# Reading a minibinder's interface with an LprI-like domain, edit by edit

The surface this binder covered was mostly helical, with a strip of leucine, isoleucine and methionine side chains, a neighbouring aromatic patch, and charged residues along the edges. It belonged to a lysozyme inhibitor LprI N-terminal domain-containing protein from Rhodobacterales.

Target: MAKLHHTLGTLCAALIWIAALSAPASGLPAAKRDLAYVFADCAGRMSAMMEFQWMFDGAASERTDVTITRFDVLIDATAGPEQTGRELLNWRIEAKMAQSRLLNLATFGQDERLRRQAARAAAQYVAHCEALLLG

Starting binder, 91 residues: MSLIEEAAEELLKVFKKFLDKVFDKEEDKEFLEQKIVKLIEEYVKRFEGYEKFYKKNGFGGDSSEKFIEFFIAMALDDFKLMLKFAKRKNS

A model of the two together, with the target as the first chain:
Amino acid sequence: MAKLHHTLGTLCAALIWIAALSAPASGLPAAKRDLAYVFADCAGRMSAMMEFQWMFDGAASERTDVTITRFDVLIDATAGPEQTGRELLNWRIEAKMAQSRLLNLATFGQDERLRRQAARAAAQYVAHCEALLLG
Amino acid sequence: MSLIEEAAEELLKVFKKFLDKVFDKEEDKEFLEQKIVKLIEEYVKRFEGYEKFYKKNGFGGDSSEKFIEFFIAMALDDFKLMLKFAKRKNS
Repeated sequence: MAKLHHTLGTLCAALIWIAALSAPASGLPAAKRDLAYVFADCAGRMSAMMEFQWMFDGAASERTDVTITRFDVLIDATAGPEQTGRELLNWRIEAKMAQSRLLNLATFGQDERLRRQAARAAAQYVAHCEALLLG
Repeated sequence: MSLIEEAAEELLKVFKKFLDKVFDKEEDKEFLEQKIVKLIEEYVKRFEGYEKFYKKNGFGGDSSEKFIEFFIAMALDDFKLMLKFAKRKNS
């Protein structure tokens, strides 16, 4: 069977189908739950980044919004029926809040060293999330 | 109280009333209220920082209105997201 969801680039979640949903209905790997978490975490962190970019760089915010949409698709593809909407929302919101706190500290923090540390951490999360997207 | 804080208070009143009308389970309403309050509180901090920066640099008349427009748009997007996920099969 051809596995053509190269844009997803993740373990098992995209193995079965080409532009279509083909994940097995049963026997999902244990890592698929972890994938839904990873994608929800990234959707939240990129949402925080997009909102910060919106104030300073509208073009960047538009590109980040496309990235968020990609993660929304990946969440839908990996979240099974056992995943509640409350669980998915909690993961996404917690990640958004964590990223927002880093960006706020990097922008408005009183201590220059802590500002630089927060900026590096925020950038590292964004880079990690972007690396999960193969294309 | 700043304009952003006033807008936050009014939006929270509207969101809470909407939650009371749409959701039956108290645990769902309490969960969503907790999340939207936390997000709006973070937005207030962020926009107060932007407002101070823009005042310092001499921004004119419409900047406060623009910030309120951004704030409302983001809060509404979050609320729509919350409704989407809260309606997902979670009984």

The binder made contact mainly through its second and third helices. Each design was compared with the parent sequence, meaning the best one up to that point. All structures and binding changes here were computed, and none was checked by measurement.

## Design 1

Introducing L to H at position 39 sharply lowered predicted affinity. L39, on helix 2, had rested against target I93, K96 and M97, and with histidine no reliable binding pose emerged. A polar ring probably suited that greasy spot poorly.

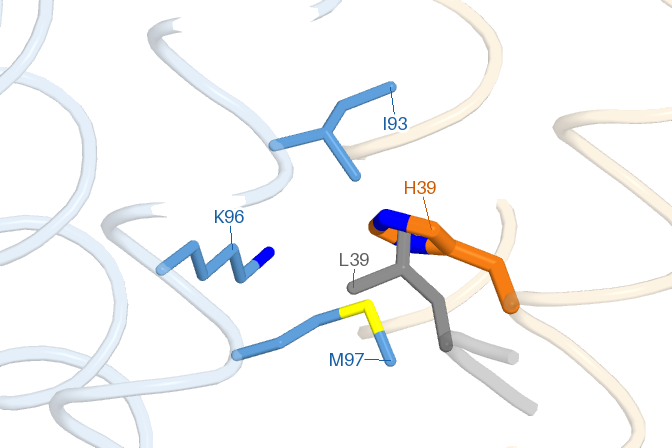
L to H at position 39 near target I93, K96 and M97, with the old side chain gray, the new one orange and target residues blue. These views use one predicted model apiece and draw its polar contacts as dashes; some don't hold up in repeat predictions, and the text doesn't count them.

## Design 2

D to K at position 28, F to L at position 70 and A to G at position 73 together seemed not to matter for predicted binding. On helix 3, L70 kept target W54 but lost M55, while G73 let go of W54. K28 found no lasting partner. New contacts, including binder F53 against target F108, may have compensated.

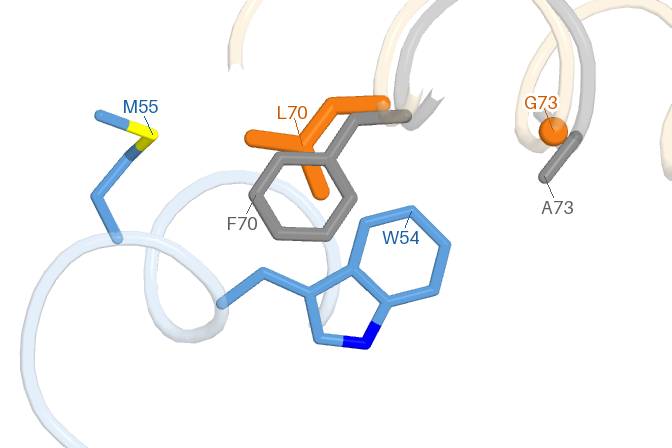
F to L at position 70 and A to G at position 73, with target W54 and M55.

## Design 3

With L to W at position 39, E to K at position 42 and M to T at position 74, the binder was predicted to bind far more weakly. The old residues had touched target I93, K96 and M97, S100 and N104, and E51 and W54, respectively. No trustworthy pose remained to show which edit was responsible.

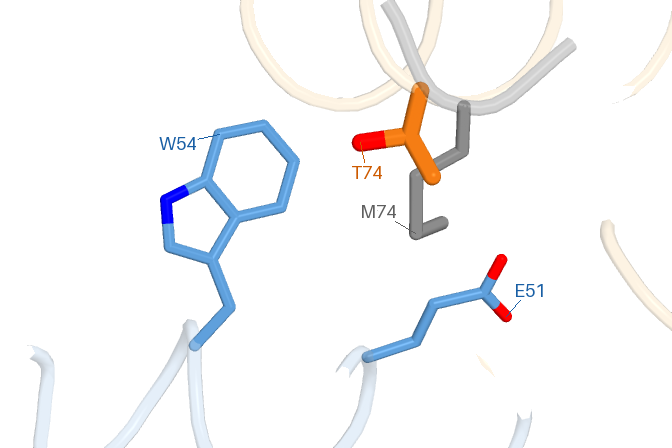
M to T at position 74, overlaid on the earlier pose, with target E51 and W54.

## Design 4

F to D at position 70 made the binder a much stronger predicted binder, and this became the parent sequence. Phenylalanine had lain against target W54 and M55. Aspartate still touched W54 and added a hydrogen bond to it, while binder K38 gained a salt bridge to target E94. Tryptophan's ring NH can donate to a carboxylate, which may explain part of the gain.

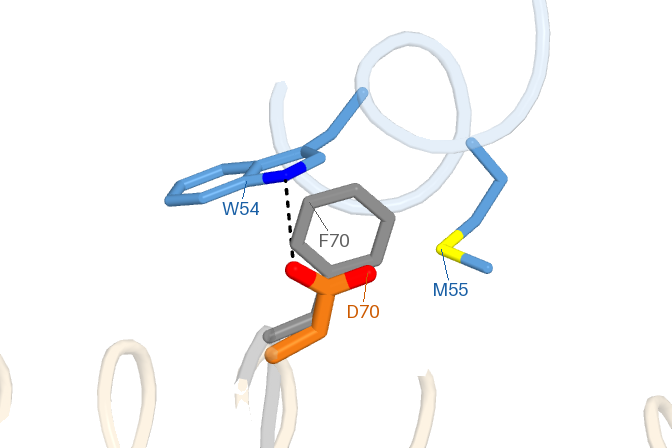
F to D at position 70, with target W54 and M55.

## Design 5

The model said F to D at position 85 greatly weakened the interface. The helix 3 ring had covered target L88, L89 and R92, whereas aspartate reached only L89. A short, charged side chain was probably a poor cover for those leucines.

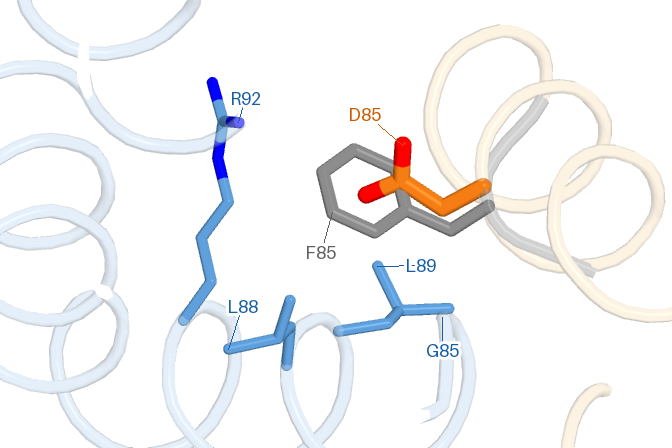
F to D at position 85, with target G85, L88, L89 and R92.

## Design 6

Against the parent sequence, K to E at position 38, L to D at position 39 and Y to N at position 43 lost heavily on predicted binding. E38 traded the bridge to target E94 for contact with M97, D39 lost I93, and N43 gave up hydrogen bonds to E51 and K96. Charge at position 39 was a plausible culprit, though not tested alone.

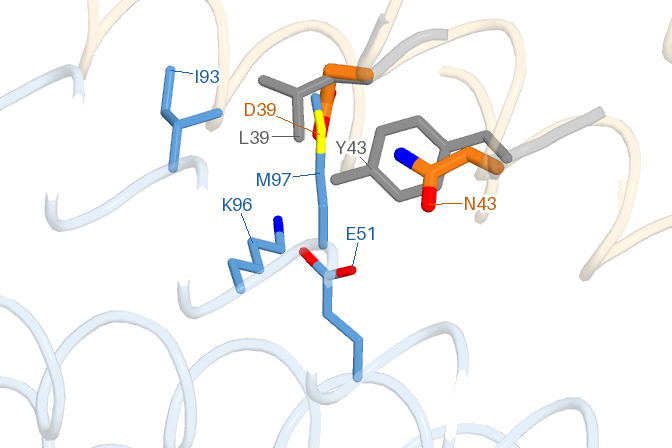
L to D at position 39 and Y to N at position 43, with target E51, I93, K96 and M97.

## Design 7

Introducing F to L at position 31 cut predicted affinity steeply. The helix 2 phenylalanine had spanned target R86, L89 and N90, but leucine kept only R86. Being hydrophobic was apparently not enough without the ring's reach.

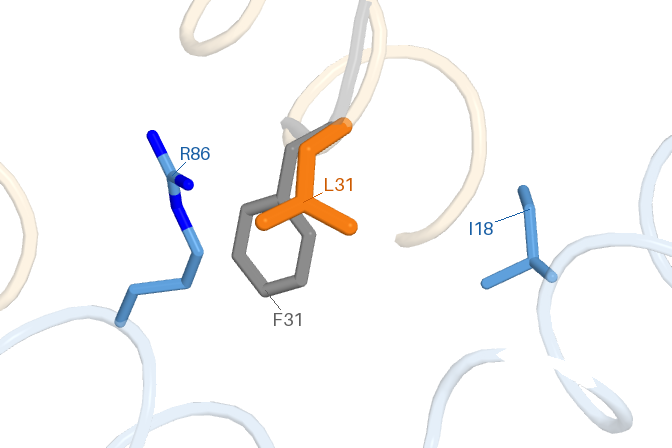
F to L at position 31, with the old binder overlaid on the new pose and target I18 and R86.

## Design 8

K to E at position 38 appeared to make little difference to computed binding. A salt bridge with target E94 became a pairing of like charges, and binder D70 lost its hydrogen bond to target W54. Neither bond looked essential, so the latter probably did not fully explain design 4.

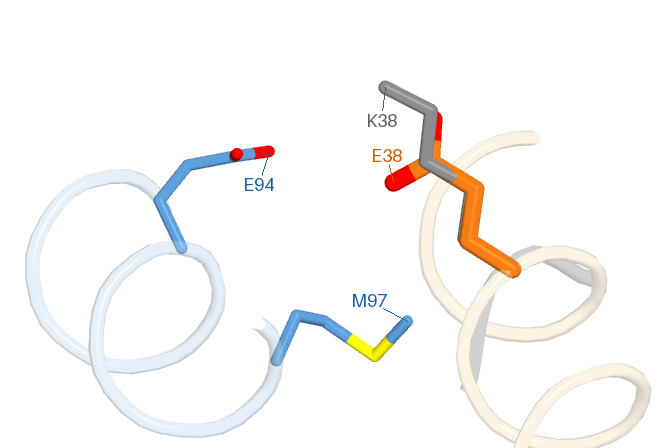
K to E at position 38, with target E94 and M97.

## Design 9

With K in place of F at position 85, the binder was expected to bind more weakly. Lysine kept target L89, lost L88 and put a positive charge beside R92. Binder D70 also came away from target W54. Either charge at position 85 had now fared worse than the ring.

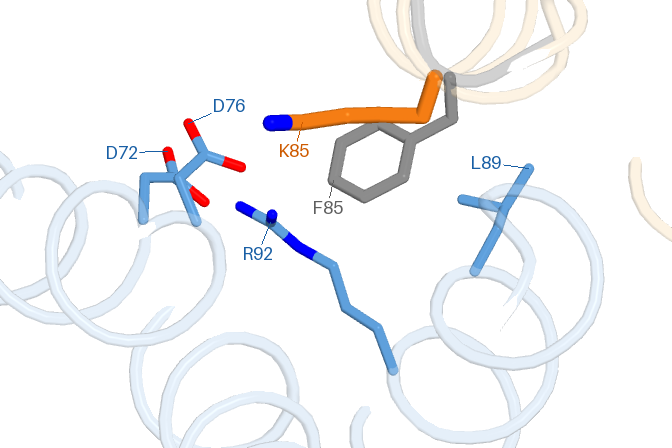
F to K at position 85, with the old binder overlaid on the new pose and target D72, D76, L89 and R92.

## Design 10

K to W at position 35 left the binder about equally potent in the prediction. Tryptophan preserved the hydrogen bond to target N90 and the contact with I93. Salt bridges from positions 35 and 38 to target E94 disappeared, perhaps offset by the ring leaning on E94.

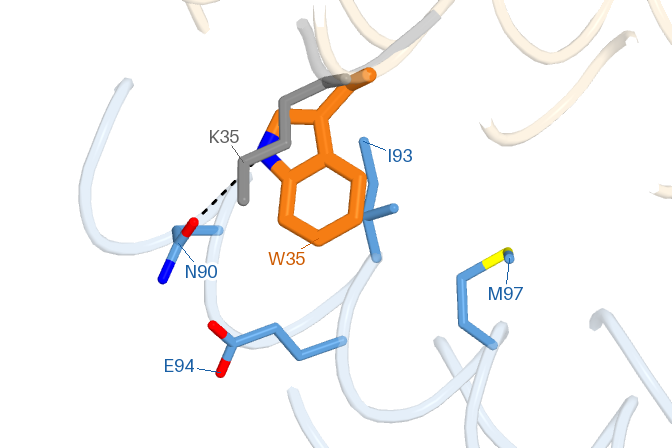
K to W at position 35, with target N90, I93, E94 and M97.

## Design 11

The model said E to I at position 27, L to I at position 39 and D to R at position 70 left interface strength about intact. I27 lost the bonds to target R86, and I39 no longer held I93 or M97. R70 touched target W54 and G58 and bridged to E62. The binder sat differently, so the tie said little about these swaps in the original pose.

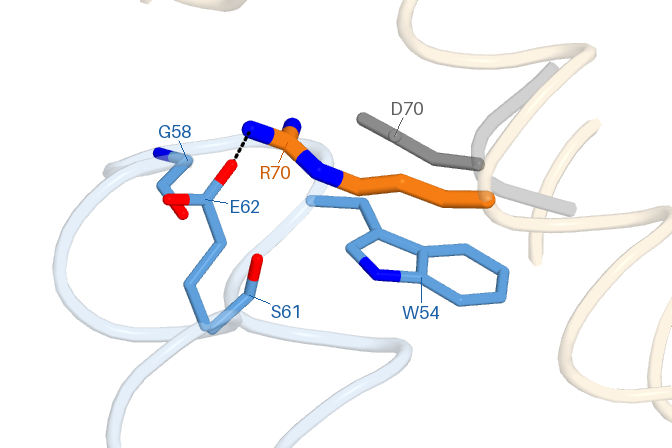
D to R at position 70, with the old binder overlaid on the new pose and target W54, G58, S61 and E62.

## Design 12

K to E at position 38, R to L at position 46 and F to Y at position 85 likely tied with the parent sequence on predicted binding. E38 shifted from target E94 to M97, and L46 exchanged E51, F52 and S100 for N104. Y85 kept the old ring's contacts and hydrogen-bonded to target R92, consistent with an aromatic preference there.

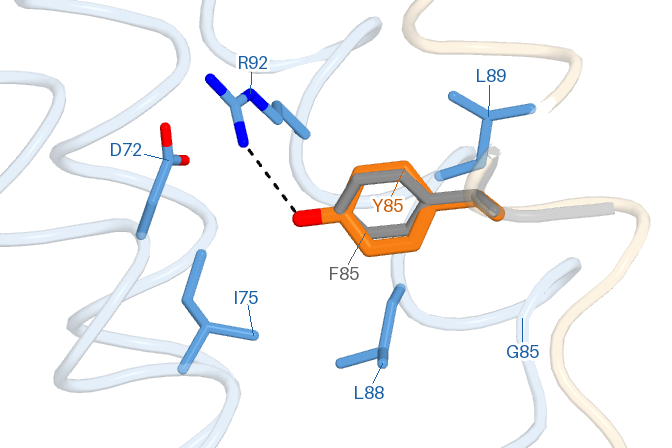
F to Y at position 85, with target D72, I75, G85, L88, L89 and R92.

## Design 13

Introducing E to W at position 27, K to G at position 35 and Y to F at position 43 greatly reduced predicted affinity. Polar bonds vanished at all three sites: to target R86, to N90 and E94, and to E51 and K96, respectively. The pose shifted too. Glycine may have loosened helix 2, but no single edit could be blamed.

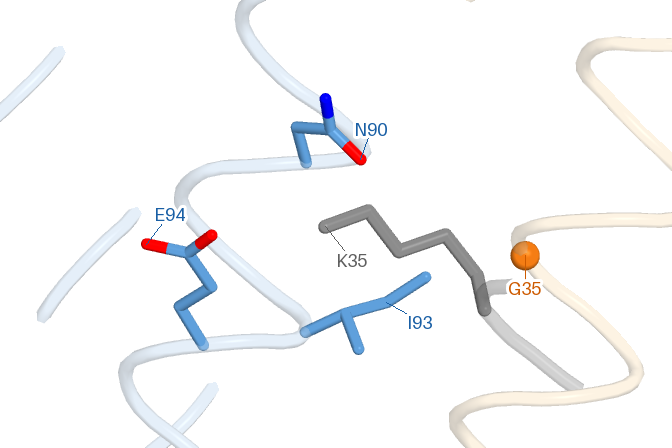
K to G at position 35, with target N90, I93 and E94.

## Design 14

G to N at position 49, Y to F at position 50 and A to R at position 73 seemed to help predicted binding, and all three were carried forward. N49 settled against target F108, which glycine had only grazed. F50 added target F52 to its contacts with M55, F56 and F108, while R73 stayed on W54. Fuller coverage of the aromatic patch may have driven the shared gain.

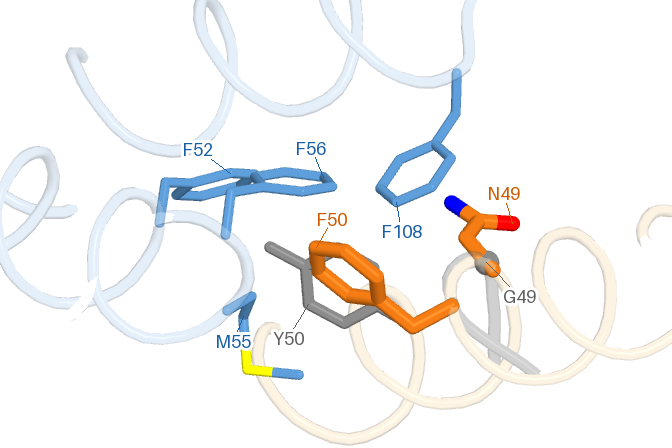
Y to F at position 50 and G to N at position 49, with target F52, M55, F56 and F108.

## Design 15

With E to P at position 42, N to A at position 90 and S to N at position 91, the binder was predicted to bind about as strongly as before. P42 lost target M97 and the hydrogen bonds to S100 and N104. In the previously unengaged tail, A90 brushed target P81 and T84, and N91 met P81. The glutamate's bonds looked dispensable, unless new contacts made up for them.

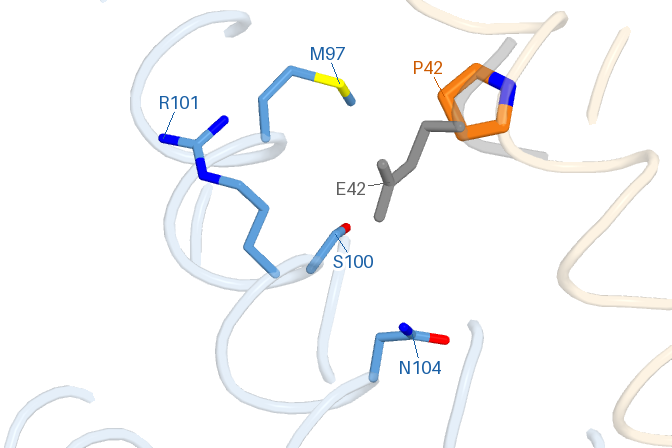
E to P at position 42, with target M97, S100, R101 and N104.

## Design 16

F to W at position 31, K to R at position 35 and F to Y at position 50 rendered the binder far less potent in the model. W31 added target L89, R35 lost the bridge to E94, and Y50 lost F52. These modest contact changes did not readily explain so large a drop.

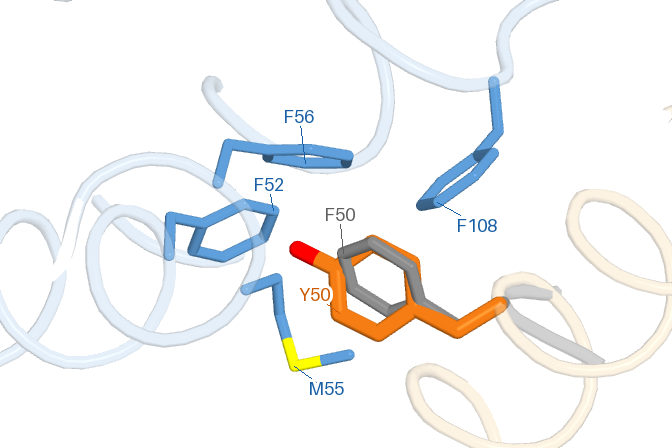
F to Y at position 50, with target F52, M55, F56 and F108.

## Design 17

The model said E to V at position 42, Y to N at position 43 and A to M at position 86 strengthened the interface, giving a new parent sequence. V42 and N43 shed hydrogen bonds to target S100, N104, E51 and K96. However, M86 on helix 3 reached target R86 and L89, which alanine had not held, and binder N49 hydrogen-bonded to target N104. The added contacts may have outweighed the losses.

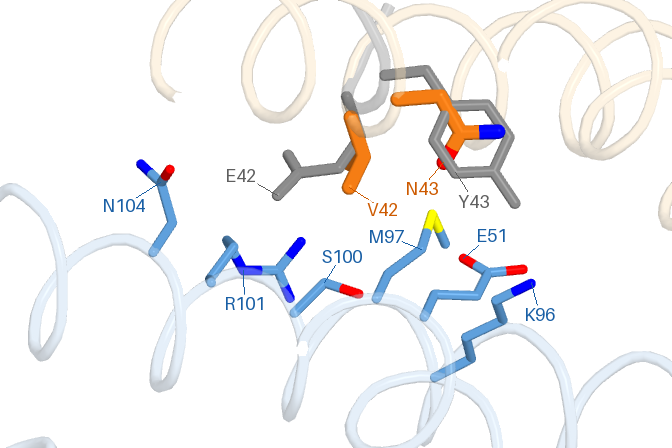
E to V at position 42 and Y to N at position 43, with target E51, K96, M97, S100, R101 and N104.

## Design 18

R to L at position 46, D to Q at position 77 and F to D at position 85 likely lost to the parent sequence on predicted binding. L46 still touched target E51 and F52 but lacked the salt bridge, and Q77 only skimmed M50 and W54. D85 bridged to target R92 but lost L88, echoing design 5.

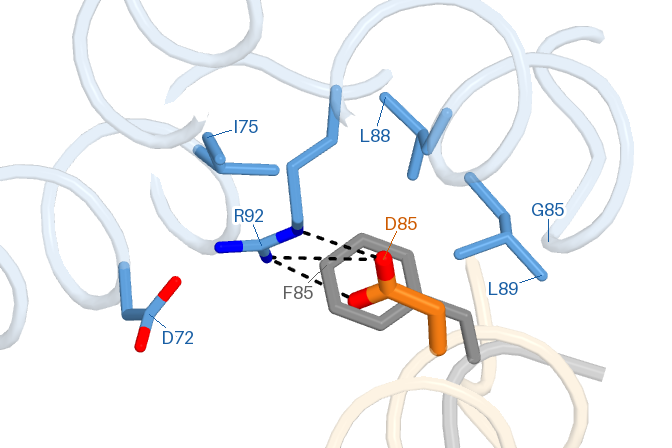
F to D at position 85, with target D72, I75, G85, L88, L89 and R92.

## What this target wants

Design 17 was the best overall, combining the edits from designs 4, 14 and 17. It was predicted to bind far better than the start, with a confidently modelled interface.

Its sequence: MSLIEEAAEELLKVFKKFLDKVFDKEEDKEFLEQKIVKLIEVNVKRFENFEKFYKKNGFGGDSSEKFIEDFIRMALDDFKLMLKFMKRKNS

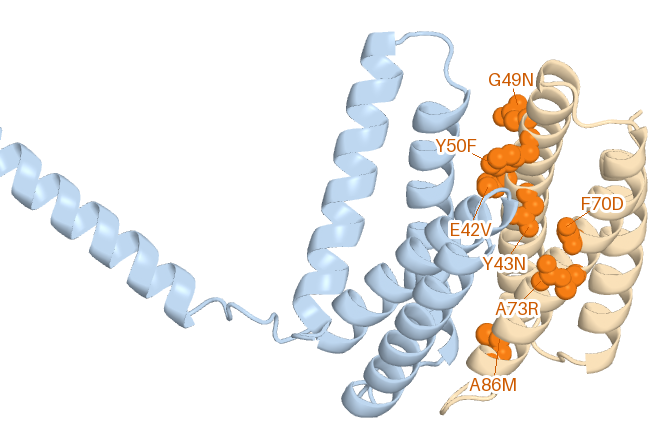
The whole final complex, with the target pale blue, the binder pale orange and side chains that differ from the start as orange spheres.

The predictions favored hydrophobic coverage of the target's R86 to M97 stretch: phenylalanine at binder position 31, leucine at 39 and an aromatic ring at 85. Beside target W54, they favored aspartate over phenylalanine at binder position 70. Binder N49 and F50 on the target's F52, M55, F56 and F108 patch, and binder M86 near target L89, were supported only as parts of combined edits.

Polar contacts from binder positions 38, 42 and 43 looked negotiable, and position 35 tolerated tryptophan. The clearest things to avoid, according to the predictions, were histidine at binder position 39, shrinking F31 to leucine, and either charge at position 85.